Biochemist: An arginine in a target loop meets both tryptophan and aspartate side chains from our 74-residue helical minibinder. The target is the toxin of the gammaproteobacterial YeeV-YeeU toxin-antitoxin system.

Its sequence: MKTLPVLPGQAASSRPSPVEIWQILLSRLLDQHYGLTLNDTPFADERVIEQHIEAGISLCDAVNFLVEKYALVLPTSRDSAPVPALS

The starting binder: SDARKELKKKLFKDVIKILIEIIAENLGASDEDKKKAYEEAQKNEDEFFEIFFRNVVDLFDKIWDLMEKIKEKR

Computed backbone of the complex, before any changes:
């Protein structure tokens, strides 16, 4: 995790696109909090990410949706409170 | 509910750290530059949180511009 993920190959610039920003953040947050990869979720398909951005859905709401739909719990808290799936 | 607010706060803090790390690697910024960026985000936490909540791409751009300025002042 020392560099940005290898971005889609057409960008010569250093600044990632909105889709790439979402990919990076979702990948990191899912791994850190839930032990999941992006491929475990619908957001593996970047068209799904594009649709969420276009619809004005926040990253926070997208993560909350995953938590609620899949009843996700924090992997580091064994006897703990699961992440609440409330909306 | 308090649970949703807690999740939002956790996500915000984690996103700030992730963005500073990623942007710093892209800009060749030092650990000192990262520390200054984090301190500025904490100082202006309400503003950064509001941007995060509305549009994380705008937050990315704000942190990128902040770190460019910090690096240039060195």
């Amino acid at each position: 995790m020392k560099t940005l993920p290898v971005l889609p190959g057409q960008a010569a610039s250093s600044r990632p696109s909105p889709v790439e920003i979402w990919q990076i953040l979702l990948s990191r947050l899912l791994d850190q909090h839930y032990g999941l990869t992006l491929n475990d979720t619908p957001f593996a398909d970047e068209r799904v990410i594009e649709q969420h951005i276009e619809a004005g859905i926040s990253l926070c709401d997208a993560v909350n949706f995953l938590v609620e739909k899949y009843a996700l719990v924090l992997p580091t808290s064994r006897d703990s409170a699961p992440v609440p799936a409330l909306s | 509910s308090d649970a949703r607010k807690e999740l939002k706060k956790k996500l915000f803090k984690d996103v700030i750290k992730i963005l500073i790390e990623i942007i710093a690697e892209n800009l060749g910024a030092s650990d000192e530059d990262k520390k200054k960026a984090y301190e500025e985000a904490q100082k202006n936490e309400d503003e950064f949180f509001e941007i995060f909540f509305r549009n994380v791409v705008d937050l990315f751009d704000k942190i990128w511009d902040l770190m460019e300025k910090i690096k240039e002042k060195r």

Structural biologist: That is target R15, beside a hydrophobic surface including I21, L25 and L29. All structures and binding effects here are computed, with none tested experimentally.

Biochemist: The first round changes the binder by R4->D + L7->K + E25->Q + V56->M. L7 rests on target N64 and V56 on target L25 and L59; the others make marginal contact. Where does this land relative to the start?

Structural biologist: Below it, by prediction. M56 keeps those partners, but K7 leaves target N64 and the binder shifts. Putting charge at position 7 may contribute, though no swap is isolated.

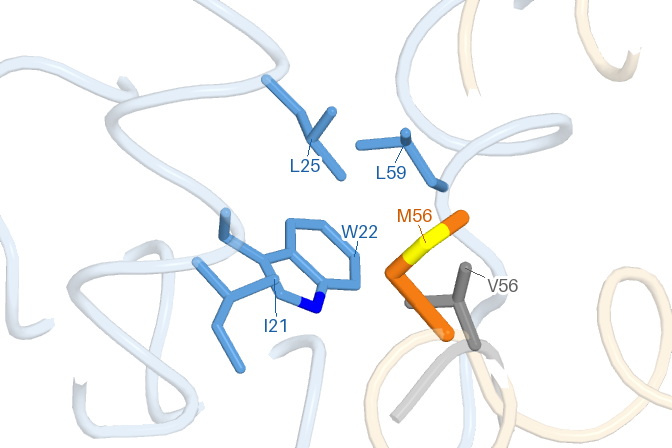
V56->M near target I21, W22, L25 and L59, with the old side chain gray, the new orange and target residues blue. These views use one predicted model apiece and draw its polar contacts as dashes; some don't hold up in repeat predictions, and the text doesn't count them.

Biochemist: Take R4->Q + E25->M + V57->I. V57 lies against target P18 and I21, while R4 and E25 graze target N64 and L4, respectively. Would this outcompete the incumbent, our best design so far?

Structural biologist: Plausibly not; the models look evenly matched. I57 keeps valine's partners, suggesting room for a larger hydrophobe. M25 reaches target P8 without evident benefit.

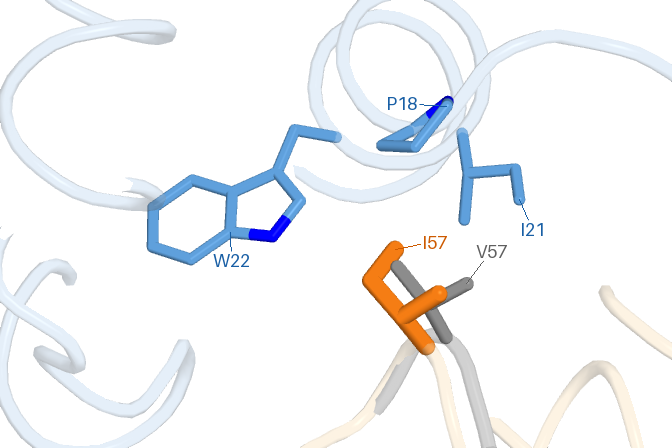
V57->I beside target P18, I21 and W22.

Biochemist: In R4->E + I18->P + E25->L + E68->H, only I18 starts with firm contacts, on target L25, R28 and L29. Harmful or helpful?

Structural biologist: Very harmful, the prediction says. P18 retains only target R28, the binder shifts, and its L11 loses its packing. Proline lacks the backbone hydrogen a helix needs, making it the likeliest culprit.

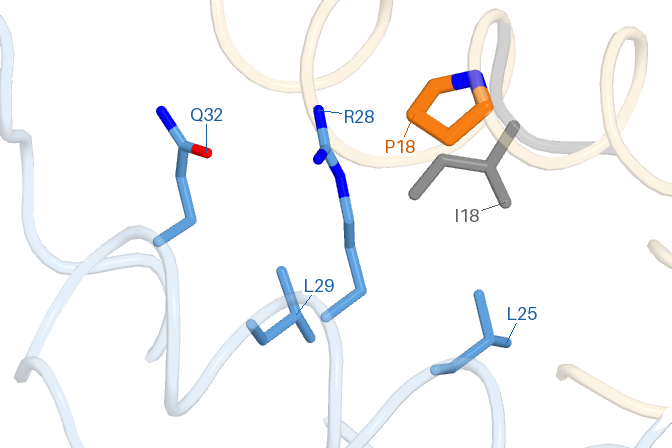
I18->P with target L25, R28, L29 and Q32.

Biochemist: Consider V15->A + E25->R + N26->Q + W64->R. V15 touches target L25 and L29, N26 and more faintly E25 touch target L4, and W64 leans on target R15. Where does it land?

Structural biologist: On par with the incumbent, as modelled. A15 packs more loosely, and R64 puts like charge near target R15, which loses its salt bridge to binder D65. The contacts don't explain why this is tolerated.

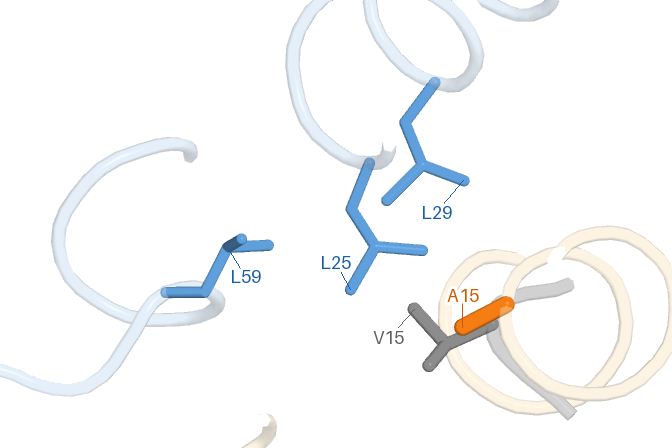
V15->A facing target L25, L29 and L59.

Biochemist: Would E25->H alone, replacing a glutamate that skims target L4, outcompete the incumbent?

Structural biologist: Probably not; a tie is predicted. H25 finds no lasting partner, so this position seems to contribute little.

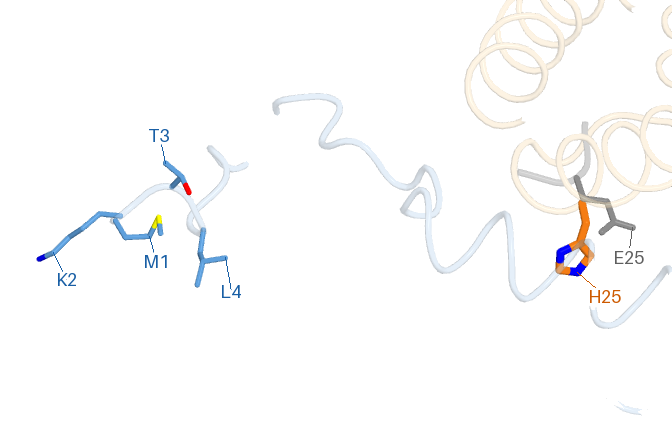
E25->H and target M1, K2, T3 and L4.

Biochemist: E25->K + V57->T + W64->R alters the residues by target L4, by P18 and I21, and by R15, respectively. Harmful or helpful?

Structural biologist: Neither, going by the models. T57 keeps target I21 but loses P18, and binder D65 again loses its salt bridge. Threonine's valine-like shape may preserve enough packing.

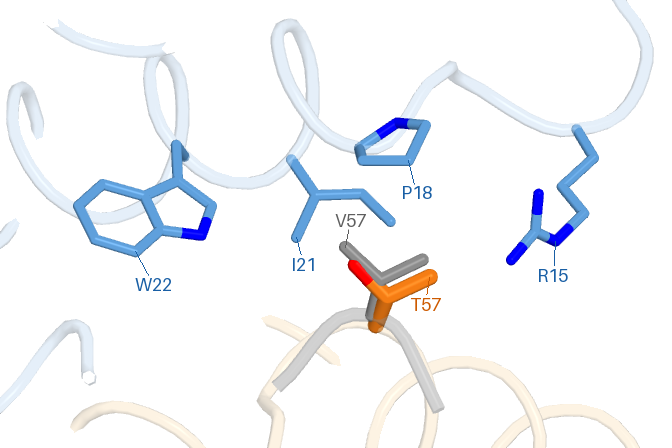
V57->T near target R15, P18, I21 and W22.

Biochemist: K8->Y replaces a first-helix lysine lying against target C60. Where does that land?

Structural biologist: Above the incumbent in predicted binding, so it takes over. Y8 covers target C60 and N64 and hydrogen-bonds to target D61, although binder L11 lets go of C60. A broad ring with a polar tip probably suits this partly polar patch.

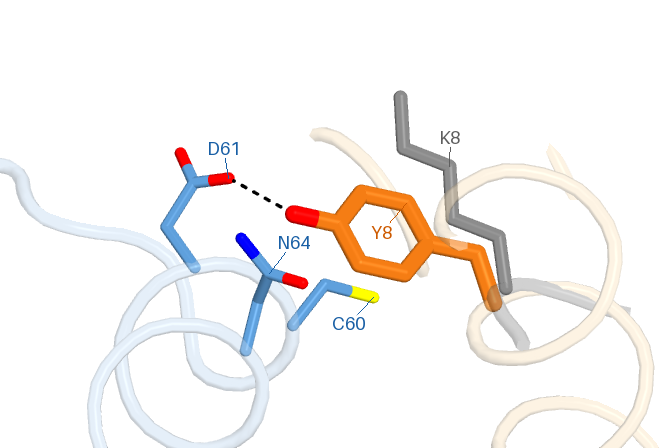
K8->Y beside target C60, D61 and N64.

Biochemist: On top of Y8 comes L7->M + D14->S + V15->A + F53->T. On the target, L7 touches N64, D14 hydrogen-bonds to H33, V15 meets L25 and L29, and F53 grazes S58. Would this outcompete the incumbent?

Structural biologist: Yes, it is expected to, and all the swaps carry forward. M7 adds target L74, S14 both bonds to and rests against target H33, and A15 loosens. T53 makes a backbone hydrogen bond with target S58 and touches C60. Smaller side chains may let the helices settle closer, but no single swap can claim the gain.

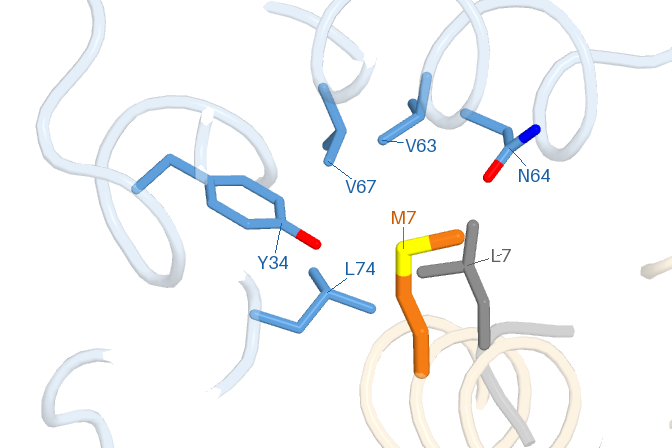
L7->M among target Y34, V63, N64, V67 and L74.

Biochemist: Next is K10->R + I22->R + F60->M. K10 brushes target H33, I22 sits on target I24, and F60 on target P16 and I21. Harmful or helpful?

Structural biologist: Helpful, by prediction, and this becomes the incumbent. Each keeps its partners, while binder V56 gains target I21 and binder E68 forms a salt bridge with target R15. Flexible methionine might seat the fourth helix better, though the swaps' effects can't be separated.

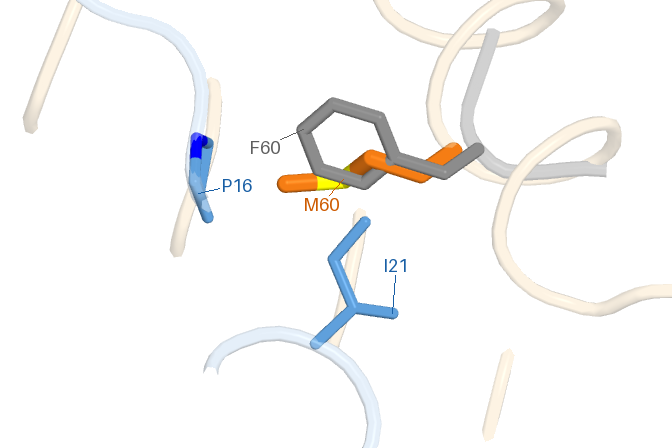
F60->M against target P16 and I21.

Biochemist: Now L11->F + I18->V + R22->N + E25->I. On the target, L11 nestles among L29, H33 and V63, I18 spans L25, R28 and L29, and R22 meets I24. E25 is free. Where does this land?

Structural biologist: Below the incumbent, as computed. F11 adds target Y34, but V18 loses the leucines, N22 hardly reaches target I24, and Y8 loses its bond to target D61. Shortened side chains or crowding at position 11 could be responsible.

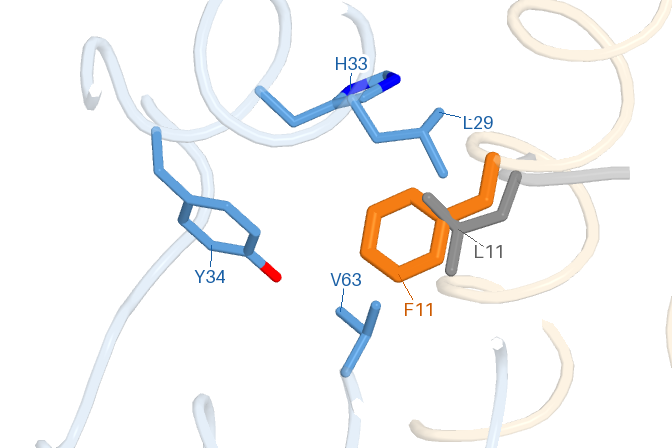
L11->F among target L29, H33, Y34 and V63.

Biochemist: What about R4->E + Y8->K + E25->K + D65->E? R4 now pairs with target E68, Y8 engages target C60, D61 and N64, and D65 pairs with target R15. Would it outcompete the incumbent?

Structural biologist: No, it is predicted to lose. K8 forms a salt bridge with target D61 but gives up N64, E4 faces the acidic target D61 and E68, and binder positions 65 and 68 lose their bridges to target R15. Repulsion and the missing ring probably both matter.

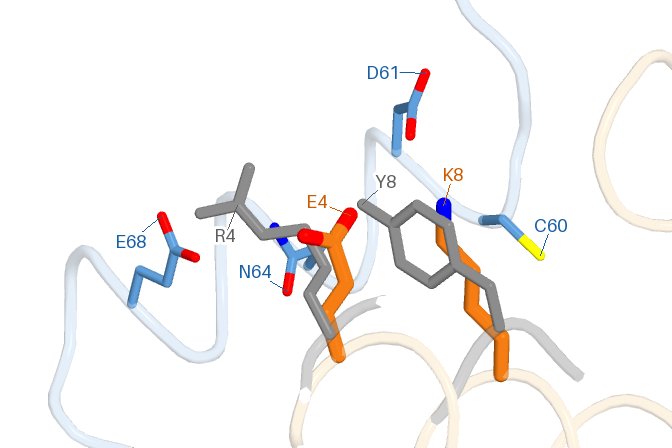
Y8->K + R4->E near target C60, D61, N64 and E68.

Biochemist: This round is L11->F + E25->R + T53->I + D65->M. L11 occupies its niche by target L29, E25 is unengaged, T53 holds target S58 and C60, and D65 bridges to target R15. Harmful or helpful?

Structural biologist: Severely harmful in the models. F11 again reaches target Y34, but I53 loses the hydrogen bond and M65 the salt bridge. Binder Y8 loses its bond to target D61 in both F11 variants, hinting that the bulk displaces the first helix.

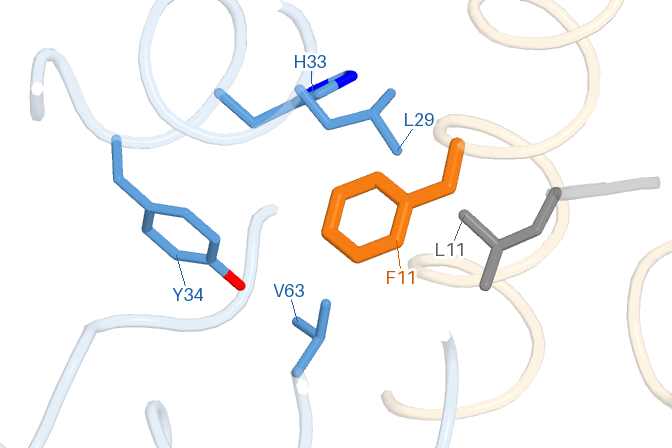
L11->F with target L29, H33, Y34 and V63.

Biochemist: And L11->N + D61->E + W64->E? L11 fills that same niche, binder D61 pairs with target R15, and W64 covers target R15 and P16. Where does it land?

Structural biologist: Far below the incumbent, by prediction. N11 keeps only target L29. E64 bridges to target R15, but binder positions 61, 65 and 68 stop doing so. Asparagine likely suits the greasy niche poorly, and acid placement may matter more than added charge.

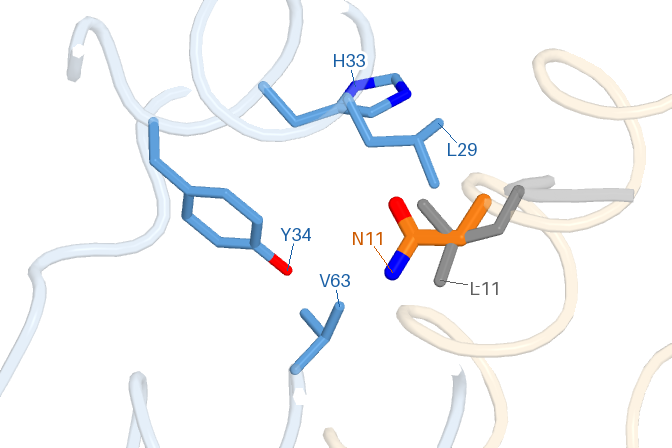
L11->N beside target L29, H33, Y34 and V63.

Biochemist: N26->Q changes a residue that now has no stable partner. Would it outcompete the incumbent?

Structural biologist: Plausibly not; their predicted binding is similar. The longer Q26 hydrogen-bonds to the backbone of target S14, perhaps merely replacing a bond to water.

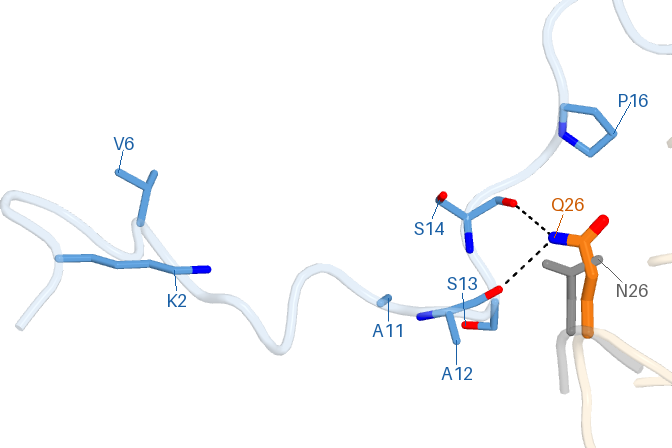
N26->Q near target A12, S13, S14 and P16.

Biochemist: In R10->K + L19->M + E25->D, R10 skims target H33, L19 lies on target L25, and E25 is free. Harmful or helpful?

Structural biologist: Neither, the models suggest. The replacements behave like their predecessors, presumably because the chemistry is conserved, although binder V56 loses target I21 and M60 loses target P16.

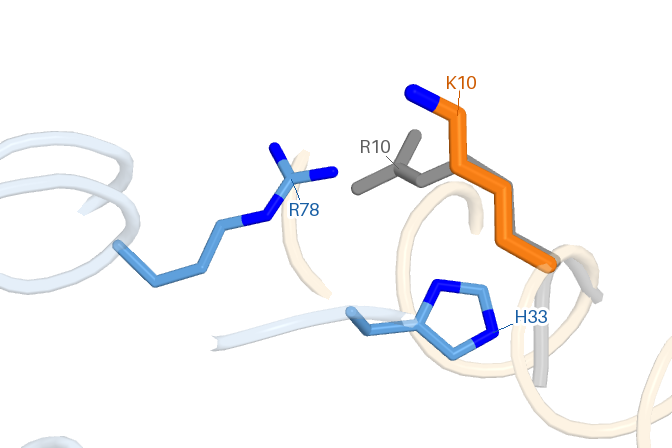
R10->K with target H33 and R78.

Biochemist: Then E47->R + W64->R + M67->R. Only W64 has steady contacts, with target R15 and P16. Where does this land?

Structural biologist: Far below the incumbent, as computed. The binder can't be placed reliably, so its contacts can't be read. Added positive charge may repel target R15, but W64->R was tolerated in earlier combinations and can't simply take the blame.

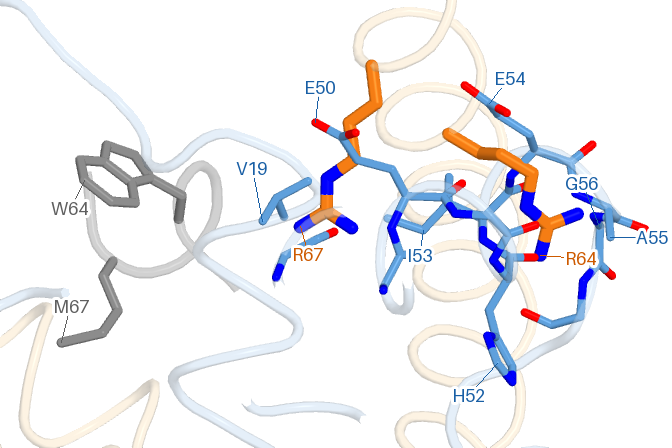
W64->R + M67->R laid onto the incumbent's pose, with target residues including V19, E46, E50 and E54.

Biochemist: Which design is best overall?

Structural biologist: The one carrying L7->M + K8->Y + K10->R + D14->S + V15->A + I22->R + F53->T + F60->M. It is predicted to bind far better than the start, with a confidently modelled interface.

Its sequence: SDARKEMYKRLFKSAIKILIERIAENLGASDEDKKKAYEEAQKNEDEFFEIFTRNVVDLMDKIWDLMEKIKEKR

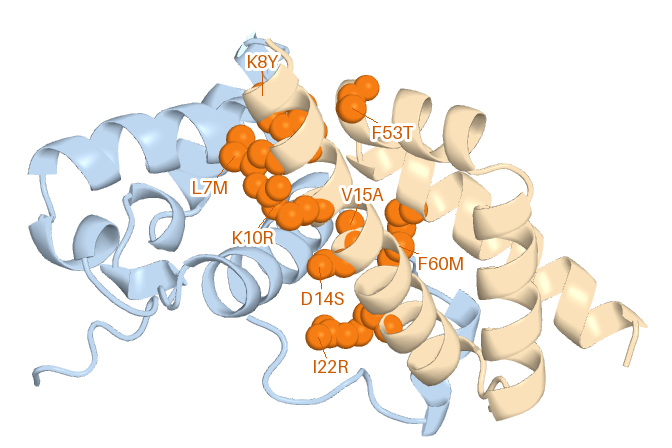
The final complex, with the target pale blue, the binder pale orange and side chains differing from the start as orange spheres.

Biochemist: So what does this target want from a binder?

Structural biologist: The predictions favor tyrosine at binder position 8, against target C60, D61 and N64, the only gain traced to a single swap. They favor an aliphatic core, with binder L11, I18 and L19 along target L25 and L29, and V56, V57 and M60 around target I21. Small polar residues at binder positions 14 and 53 suit target H33 and S58. Charges should be complementary, with binder R4 by target E68, and binder D61, D65 and E68 joining W64 around target R15. Binder positions 25 and 26 seem permissive.

The warnings come from combined swaps, so they are less certain. The models disfavor proline or a shorter side chain at binder position 18, aromatic or polar residues at 11, acid at 4, and a buildup of positive charge on the helix facing target R15.